Target, a bacterial ubiquitin-like domain-containing protein: MTAVDARLPVRVMVTDVWDQVFLTVAPTTTIAELKRHALSEASKRRSVPVADYVVKFKGGQVLDESTTLAALGAVANSPFIVLPARRQPVR

Starting antibody Fv (H: heavy chain, L: light chain, each numbered sequentially; unprefixed residues are the target's): VH: QVQLQQSGPELEKPGASVKISCKASGYTFTDSDMNWVKQSHGKSLEWIGLIIPDFDLTSYNQKFRGKATLTVDKSSSTAYMDLLSLTSEDSAVYFCARDENIGRGIDYWGSGTPVTVSS VL: DIELTQSPAIMSASPGEKVTMTCSASSSVYNMHWYQQKSGTSPKRWIYDTSKLDSGVPGRFSGSGSGNSYSLTISSVEAEDDATYYCQQVTSTPFTFGSGTKVEIK

Structure prediction before any mutation:
């Protein structure tokens, strides 16, 4: 296991600003960590309400955000989307 | 096989509205993002906007805010674009265009819907 | 808006010639996508992520570039390459296209 060889450049579209954030991260980075970094970079804020956002990869939402980039099969320049969680109707 | 079947040609008068449909098949509709593109005179391509169907989330080119409205009907796997207050400058071919995931690039284009606005 | 300038607007080539077209961005972008469109048809994705050929694209095509400057090269043109080629950036909305390079095969 060599963390150095596994550094991945990835692109994250943050829909709050509709702009891509470029991050270089370890493949062991979780989706939760990726989301936090992308939101922080896009908003220029240290504290962001990350629980209000979800991540899409390869067309689907990543439901288990403890999953790593490696486990998802991310490669160099893999695109991700960070977007607000779907609004739920109040019942 | 992925297919994007668009509604047929439209001939309209200035001031009218039109609703263009784009029926998707061959993939799970909510797993991809739908773009709309205007092509004038068979040359210039203008990005109108996109919709993320499972989140009903849209992004519009500023030039088309107030002109175009993007919606989806997930139950029929159909994307729609409404064009309002038509003028001769809206005469073009309009494409729906799938991007598997924003940033991957449009991998499938619809057949195109010609819209002609006459006086 | 990120403006994409394609050059040349029109070029002619004979079969077997090498051709190169460029796409310049007004702001740095992370990559470039390219589409081929033949008269009367819808565009097709041709090159994505700057240098990756889409399925079925002949190996004579290549893409390169970074930052503000990108190119598409055909190492040895063939008659079927007669088309218009468009670049597109998807770094920031609006996801603008270049104005196209029309390749005419003599």
């Amino acid at each position: 296991m060599t963390a150095v060889d596994a550094r991945l450049p990835v692109r994250v579209m943050v829909t709050d600003v509709w702009d891509q954030v470029f991050l270089t991260v370890a493949p062991t980075t979780t989706i939760a960590e990726l989301k936090r970094h992308a939101l922080s970079e896009a908003s220029k804020r240290r504290s962001v309400p990350v629980a209000d956002y979800v991540v899409k990869f390869k067309g689907g939402q990543v439901l288990d955000e403890s999953t790593t980039l490696a486990a998802l099969g991310a490669v160099a320049n893999s695109p991700f989307i960070v977007l607000p969680a779907r609004r739920q109707p109040v019942r | 096989q992925v297919q994007l079947q668009q509604s047929g040609p439209e001939l309209e008068k200035p001031g009218a509205s039109v609703k263009i449909s784009c029926k998707a098949s061959g993939y799970t509709f909510t797993d991809s993002d739908m773009n709309w593109v205007k092509q004038s005179h068979g040359k210039s391509l203008e990005w109108i906007g996109l919709i993320i169907p499972d989140f009903d989330l849209t992004s519009y080119n500023q030039k088309f805010r107030g002109k175009a409205t993007l919606t989806v009907d997930k139950s029929s796997s159909t994307a729609y674009m409404d064009l309002l207050s038509l003028t001769s400058e809206d005469s073009a071919v309009y494409f729906c265009a799938r991007d598997e995931n924003i940033g991957r690039g449009i991998d499938y284009w619809g057949s195109g819907t010609p819209v002609t606005v006459s006086s | 808006d990120i403006e994409l300038t394609q050059s040349p607007a029109i070029m002619s080539a004979s079969p077997g010639e090498k051709v190169t077209m460029t796409c310049s961005a007004s702001s740095s972008v992370y990559n470039m996508h390219w589409y081929q469109q033949k008269s009367g048809t819808s565009p097709k994705r041709w090159i994505y992520d700057t240098s990756k050929l889409d399925s079925g694209v002949p190996g004579r095509f290549s893409g390169s570039g970074s930052g503000n400057s990108y190119s598409l090269t055909i190492s040895s043109v063939e008659a079927e390459d007669d088309a218009t080629y468009y670049c597109q950036q998807v770094t920031s909305t609006p996801f603008t296209f270049g104005s196209g390079t029309k390749v005419e095969i003599k």

All structures and binding outcomes here are computational predictions, and none has been measured.

## Trial 1

What does H:p.Asp54Glu/L:p.Ser92Ala do to the starting design?

Prediction: Affinity decreases sharply in the calculation, and no reliable complex emerges. H:Asp54 in CDR-H2 forms a salt bridge with Lys56, while L:Ser92 in CDR-L3 grazes Trp18 and Asp19. Glutamate's extra length may misplace the charge, though the lost serine hydroxyl could also matter. Both mutations are dropped.

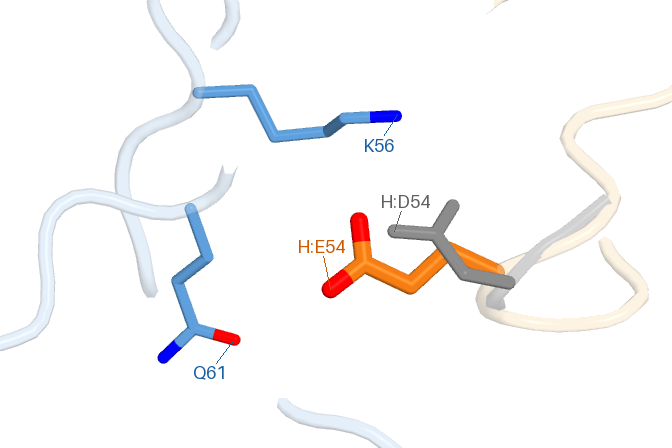
H:p.Asp54Glu overlaid on the parent pose near Lys56 and Gln61, with the old side chain gray, the new one orange and target residues blue. These views use one predicted model apiece and draw its polar contacts as dashes; some don't hold up in repeat predictions, and the text doesn't count them.

## Trial 2

How does L:p.Thr91Leu fare in CDR-L3?

Prediction: It is strongly disfavored, with no dependable binding mode, and is discarded. L:Thr91 hydrogen-bonds to Gln20 backbone to backbone. Leucine could make that bond too, so its bulk or lack of polarity is the likelier problem.

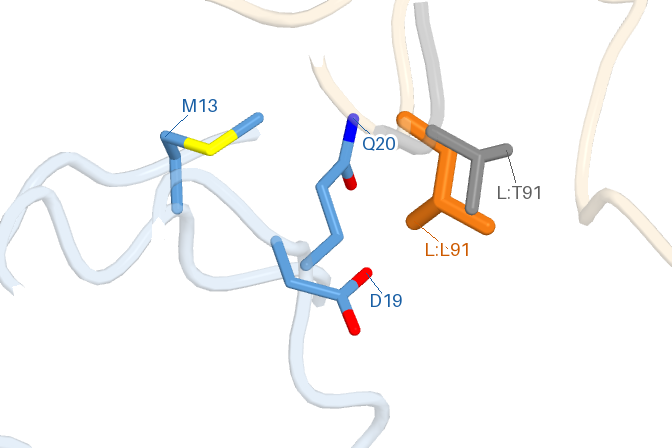
L:p.Thr91Leu overlaid on the parent pose near Met13, Asp19 and Gln20.

## Trial 3

What follows from H:p.Asp54Trp/L:p.Thr91Tyr?

Prediction: The pair comes out far behind and cannot be placed reliably. Tryptophan removes the charge that pairs with Lys56, and tyrosine may crowd the backbone contact with Gln20. Either could be responsible, and neither is kept.

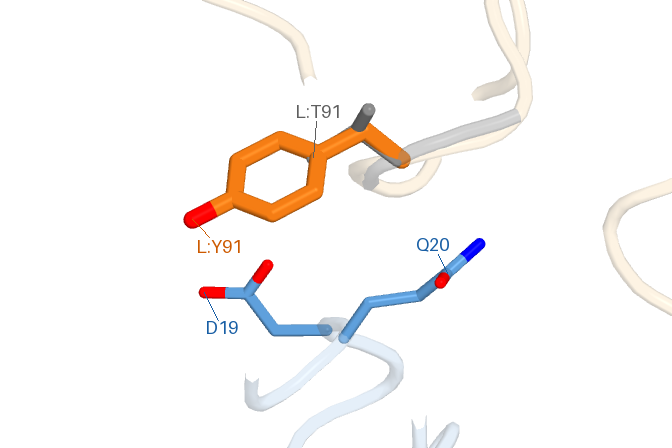
L:p.Thr91Tyr overlaid on the parent pose near Asp19 and Gln20.

## Trial 4

What is the effect of L:p.Tyr30Phe in CDR-L1?

Prediction: Modelled affinity increases. L:Tyr30 rests against Gln20 and Phe22; phenylalanine keeps both contacts and adds Arg11, although H:Asp31 eases away from Gly59. This patch seems to use the ring without needing a hydroxyl, which can be costly to bury. The variant becomes the parent sequence.

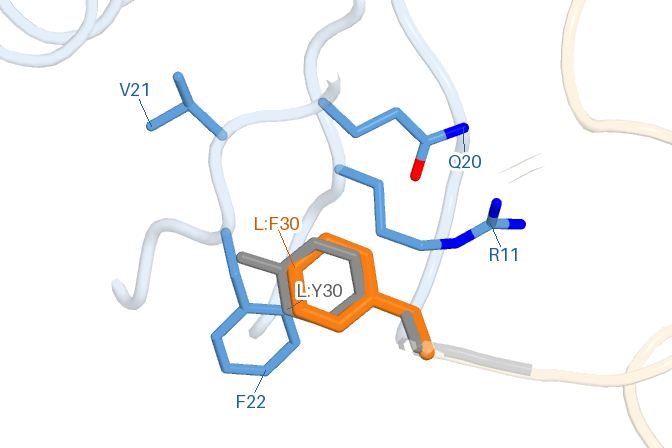
L:p.Tyr30Phe with Arg11, Gln20, Val21 and Phe22.

## Trial 5

How does the new parent sequence respond to H:p.Leu57Arg/H:p.Gly103Gln?

Prediction: It underperforms badly in silico, leaving no credible complex. H:Leu57 in CDR-H2 lies against Thr15, Trp18 and Leu83, a largely nonpolar patch that probably suits a charge poorly. H:Gly103 in CDR-H3 skims Arg11 and Gln20, where a side chain may not fit. Both mutations are set aside.

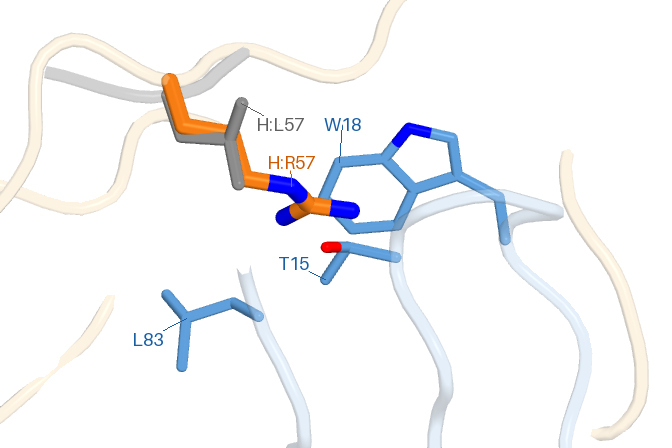
H:p.Leu57Arg overlaid on the parent pose near Thr15, Trp18 and Leu83.

## Trial 6

What happens with H:p.Ile52Phe/H:p.Phe55Leu in CDR-H2?

Prediction: The calculation heavily disfavors the pair and finds no trustworthy pose. H:Ile52 touches Leu83, while H:Phe55 spreads across Val54, Lys56, Leu83, Ala85 and Arg86. Both positions stay hydrophobic, suggesting that shape matters here. The parent sequence stands.

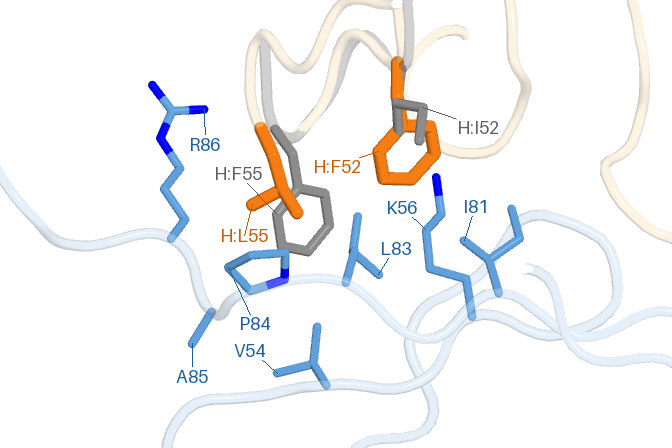
H:p.Ile52Phe/H:p.Phe55Leu overlaid on the parent pose near Val54, Lys56, Ile81, Leu83 and Arg86.

## Trial 7

Where does H:p.Asp54Glu/H:p.Thr58Ala land?

Prediction: It falls far behind, without a convincing complex, and is dropped. In the parent sequence, H:Asp54 pairs with Lys56 and makes a backbone hydrogen bond with Arg86, whereas H:Thr58 only brushes Trp18. A second large loss involving glutamate suggests that aspartate's length matters, though neither trial isolates it.

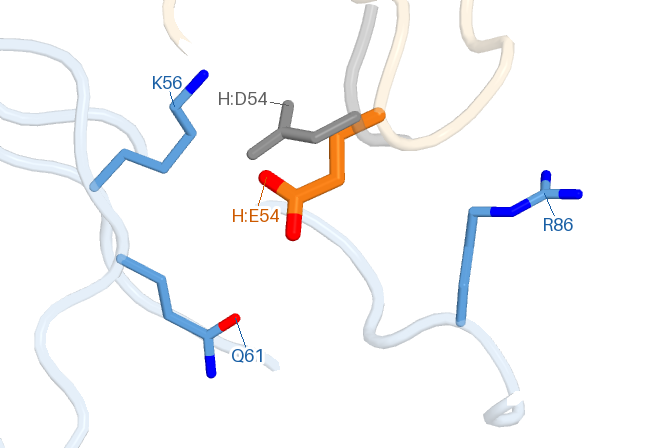
H:p.Asp54Glu with Lys56, Gln61 and Arg86.

## Trial 8

What does L:p.Phe95Val change in CDR-L3?

Prediction: Computed affinity decreases steeply, and the binding mode becomes uncertain. L:Phe95 leans on Met13, and aromatic rings pair well with methionine. Valine probably falls short of that contact, and it may also support the loop less well. Phenylalanine stays.

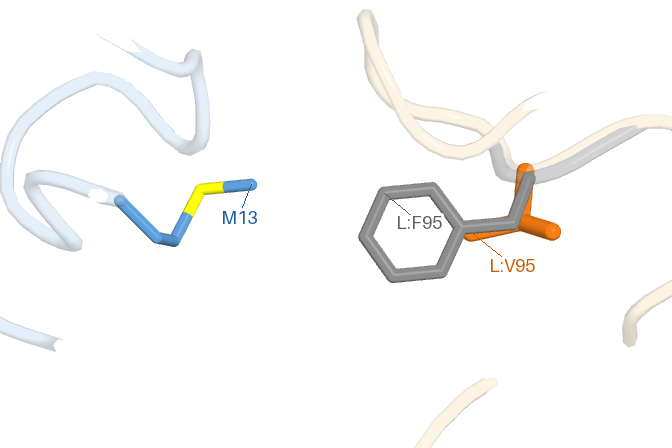
L:p.Phe95Val overlaid on the parent pose near Met13.

## Trial 9

How does H:p.Leu57Ile/H:p.Ile102Val compare with the parent sequence?

Prediction: It is very damaging in the model, which yields no reliable pose. H:Leu57 covers Thr15, Trp18 and Leu83, and H:Ile102 in CDR-H3 covers Met13, Trp18 and Ile81. Moving a branch or removing a carbon may loosen the fit around Trp18, but the contacts do not explain so large a loss. Neither mutation is retained.

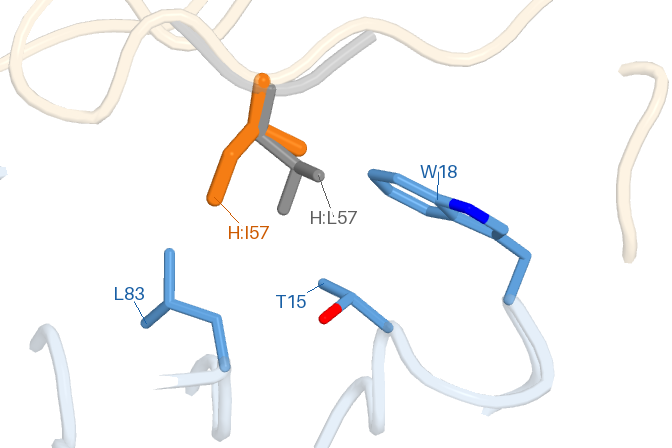
H:p.Leu57Ile overlaid on the parent pose near Thr15, Trp18 and Leu83.

## Trial 10

What comes of H:p.Ser59Asp/L:p.Asp49Ser?

Prediction: The variant trails by a wide margin, with no well-defined complex. H:Ser59 in CDR-H2 sits against Trp18, where a carboxylate may be unwelcome. In CDR-L2, serine cannot reproduce the salt bridge from L:Asp49 to Arg11. The parent sequence is unchanged.

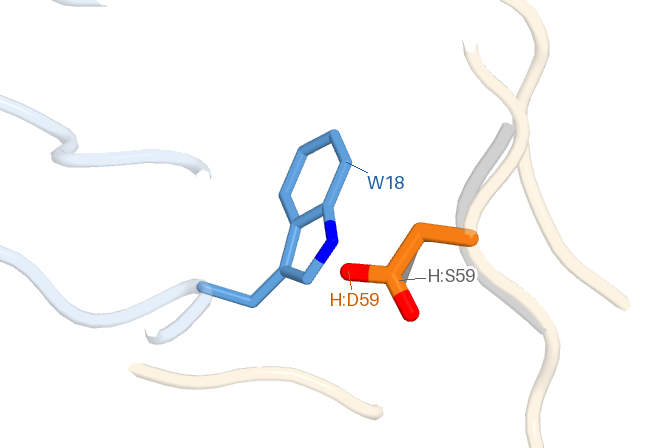
H:p.Ser59Asp overlaid on the parent pose near Trp18.

## Trial 11

What about L:p.Thr91Ile?

Prediction: Isoleucine is strongly disfavored and gives no dependable pose. It keeps threonine's branching but replaces the hydroxyl with a larger, nonpolar group. As with leucine, a greasy side chain seems ill-suited beside the backbone bond to Gln20. The mutation is discarded.

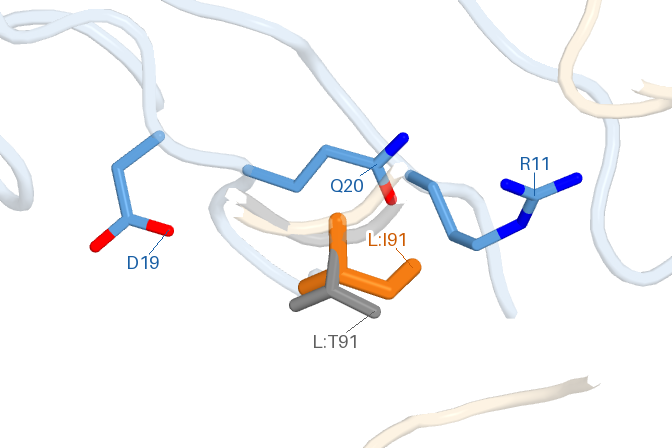
L:p.Thr91Ile overlaid on the parent pose near Arg11, Asp19 and Gln20.

## Trial 12

What does H:p.Asp31Glu/H:p.Leu50Arg do?

Prediction: The pair underperforms in silico and is not kept. The antibody docks differently: H:Arg50 in CDR-H2 hydrogen-bonds to Thr28 and forms a salt bridge with Glu33, whereas H:Leu50 lay against Trp18. In CDR-H1, H:Glu31 grazes Arg7, where H:Asp31 skimmed Lys58, Gly59 and Gly60. The new polar contacts apparently do not make up for the original interface.

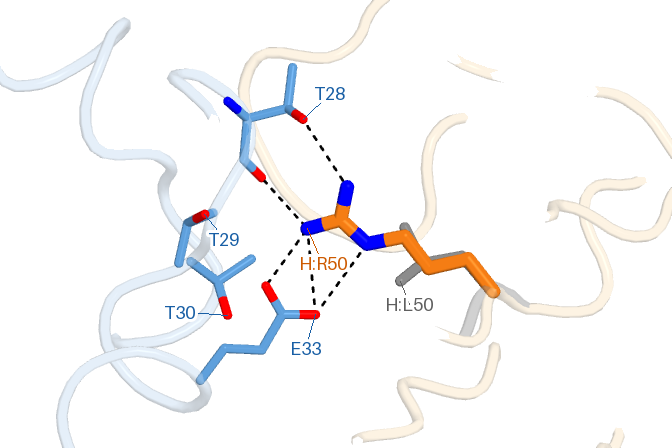
H:p.Leu50Arg with Thr28, Thr29, Thr30 and Glu33, the old binder overlaid on the new pose.

## Trial 13

How does H:p.Asp31Tyr/L:p.Thr91Asn perform?

Prediction: It comes out ahead and becomes the parent sequence. H:Tyr31 settles against Gly59 and Gly60, which aspartate only skimmed; glycines leave backbone exposed for a ring to cover. L:Asn91 keeps the backbone bond to Gln20 and adds a hydrogen bond to Asp19, consistent with a preference for compact polar residues here.

Elsewhere, L:Asn31 gains a hydrogen bond to Asn77, H:Ile102 loses Trp18, and H:Arg104 comes close to the like-charged Arg11. Neither mutation can be credited alone.

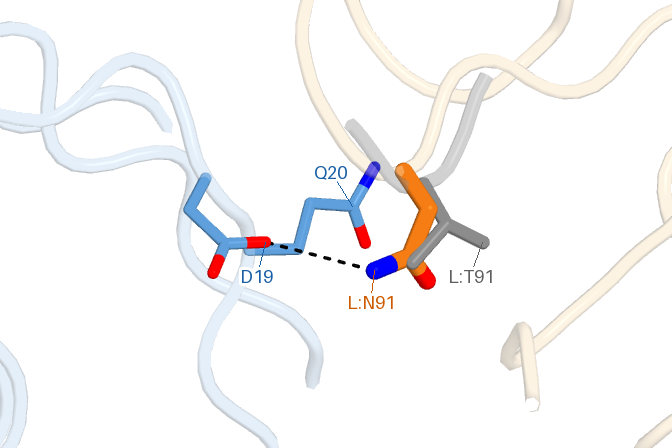
L:p.Thr91Asn with Asp19 and Gln20.

## Trial 14

What is the result of H:p.Gly103Asn/L:p.Asp49Asn?

Prediction: Calculated affinity decreases greatly, with no credible complex. Both original residues engage Arg11, H:Gly103 through a backbone hydrogen bond and L:Asp49 through a salt bridge. The new asparagines may crowd the first contact and cannot supply the charge for the second. Both are dropped.

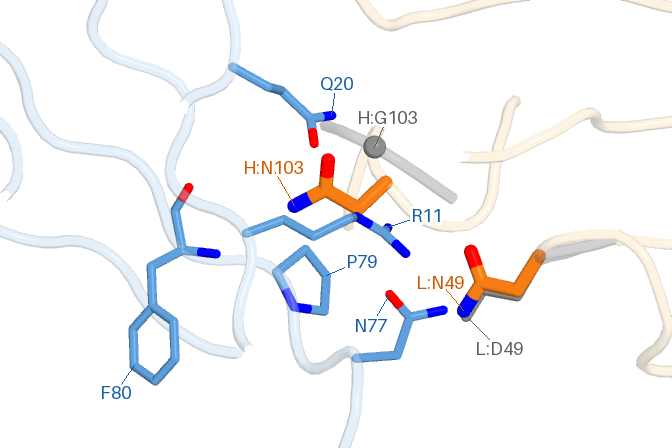
H:p.Gly103Asn/L:p.Asp49Asn overlaid on the parent pose near Arg11, Gln20, Asn77 and Pro79.

## Trial 15

How does H:p.Arg104Val/L:p.Val90Thr turn out?

Prediction: The pair is advantageous in the calculation and is kept. In CDR-H3, H:Val104 preserves the contact with Pro79 and rests against Arg11, plausibly relieving repulsion between the two arginines. In CDR-L3, L:Thr90 retains valine's backbone hydrogen bond with Gln20. The mutations' separate contributions are unknown.

H:Ile52 also gains Trp18, while H:Tyr31 loses Gly60, H:Phe55 loses Ala85 and L:Phe30 loses Arg11.

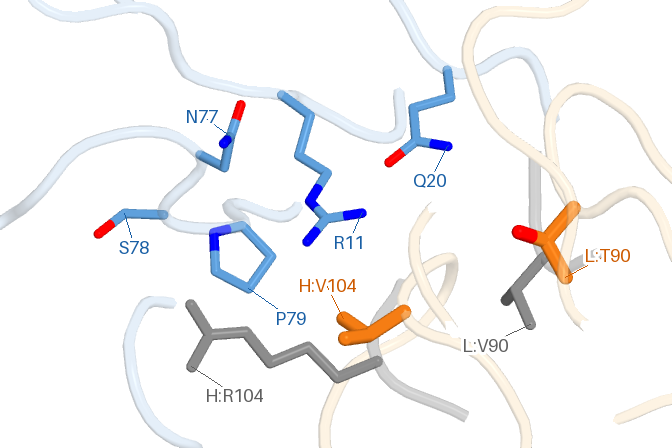
H:p.Arg104Val/L:p.Val90Thr with Arg11, Gln20, Asn77, Ser78 and Pro79.

## The resulting design

The best design overall carries H:p.Asp31Tyr/H:p.Arg104Val/L:p.Tyr30Phe/L:p.Val90Thr/L:p.Thr91Asn. It is predicted to far outperform the starting design, with a confidently modelled interface.

Final sequence: VH: QVQLQQSGPELEKPGASVKISCKASGYTFTYSDMNWVKQSHGKSLEWIGLIIPDFDLTSYNQKFRGKATLTVDKSSSTAYMDLLSLTSEDSAVYFCARDENIGVGIDYWGSGTPVTVSS VL: DIELTQSPAIMSASPGEKVTMTCSASSSVFNMHWYQQKSGTSPKRWIYDTSKLDSGVPGRFSGSGSGNSYSLTISSVEAEDDATYYCQQTNSTPFTFGSGTKVEIK

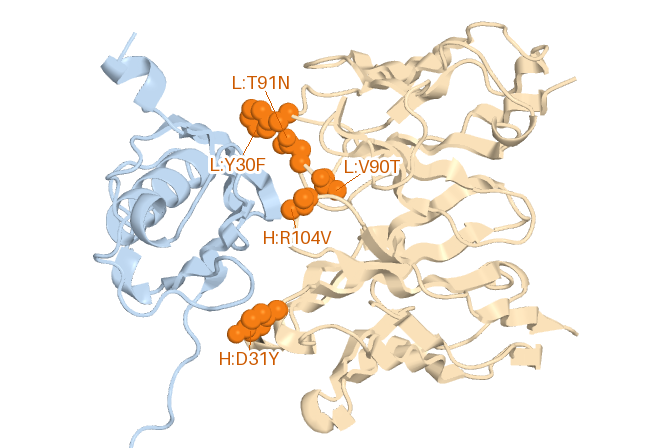
The final complex, with the target pale blue, the binder pale orange and side chains that differ from the start as orange spheres.

## What does this target want?

The predictions favor closely fitted hydrophobic side chains over Met13, Trp18, Ile81 and Leu83, supplied by H:Leu50, H:Ile52, H:Phe55, H:Leu57, H:Ile102 and L:Phe95. At the edges, they favor rings at L:30 against Phe22 and at H:31 against Gly59.

Aspartates at H:54 and L:49 pair with Lys56 and Arg11. Near Arg11, the preferred designs also keep H:Gly103 and carry an uncharged H:Val104. CDR-L3 binds through backbone hydrogen bonds involving Trp18 and Gln20, with a compact polar residue at L:91. In the final model, L:Ser92 takes over the hydrogen bond to Asp19.

The clearest things to avoid are leucine or isoleucine at L:91 and valine at L:95, each tested alone. On the weaker evidence of paired mutations, the predictions also disfavor replacing either salt-bridging aspartate, enlarging H:Gly103, reshaping the hydrophobic contacts or placing charges against Trp18.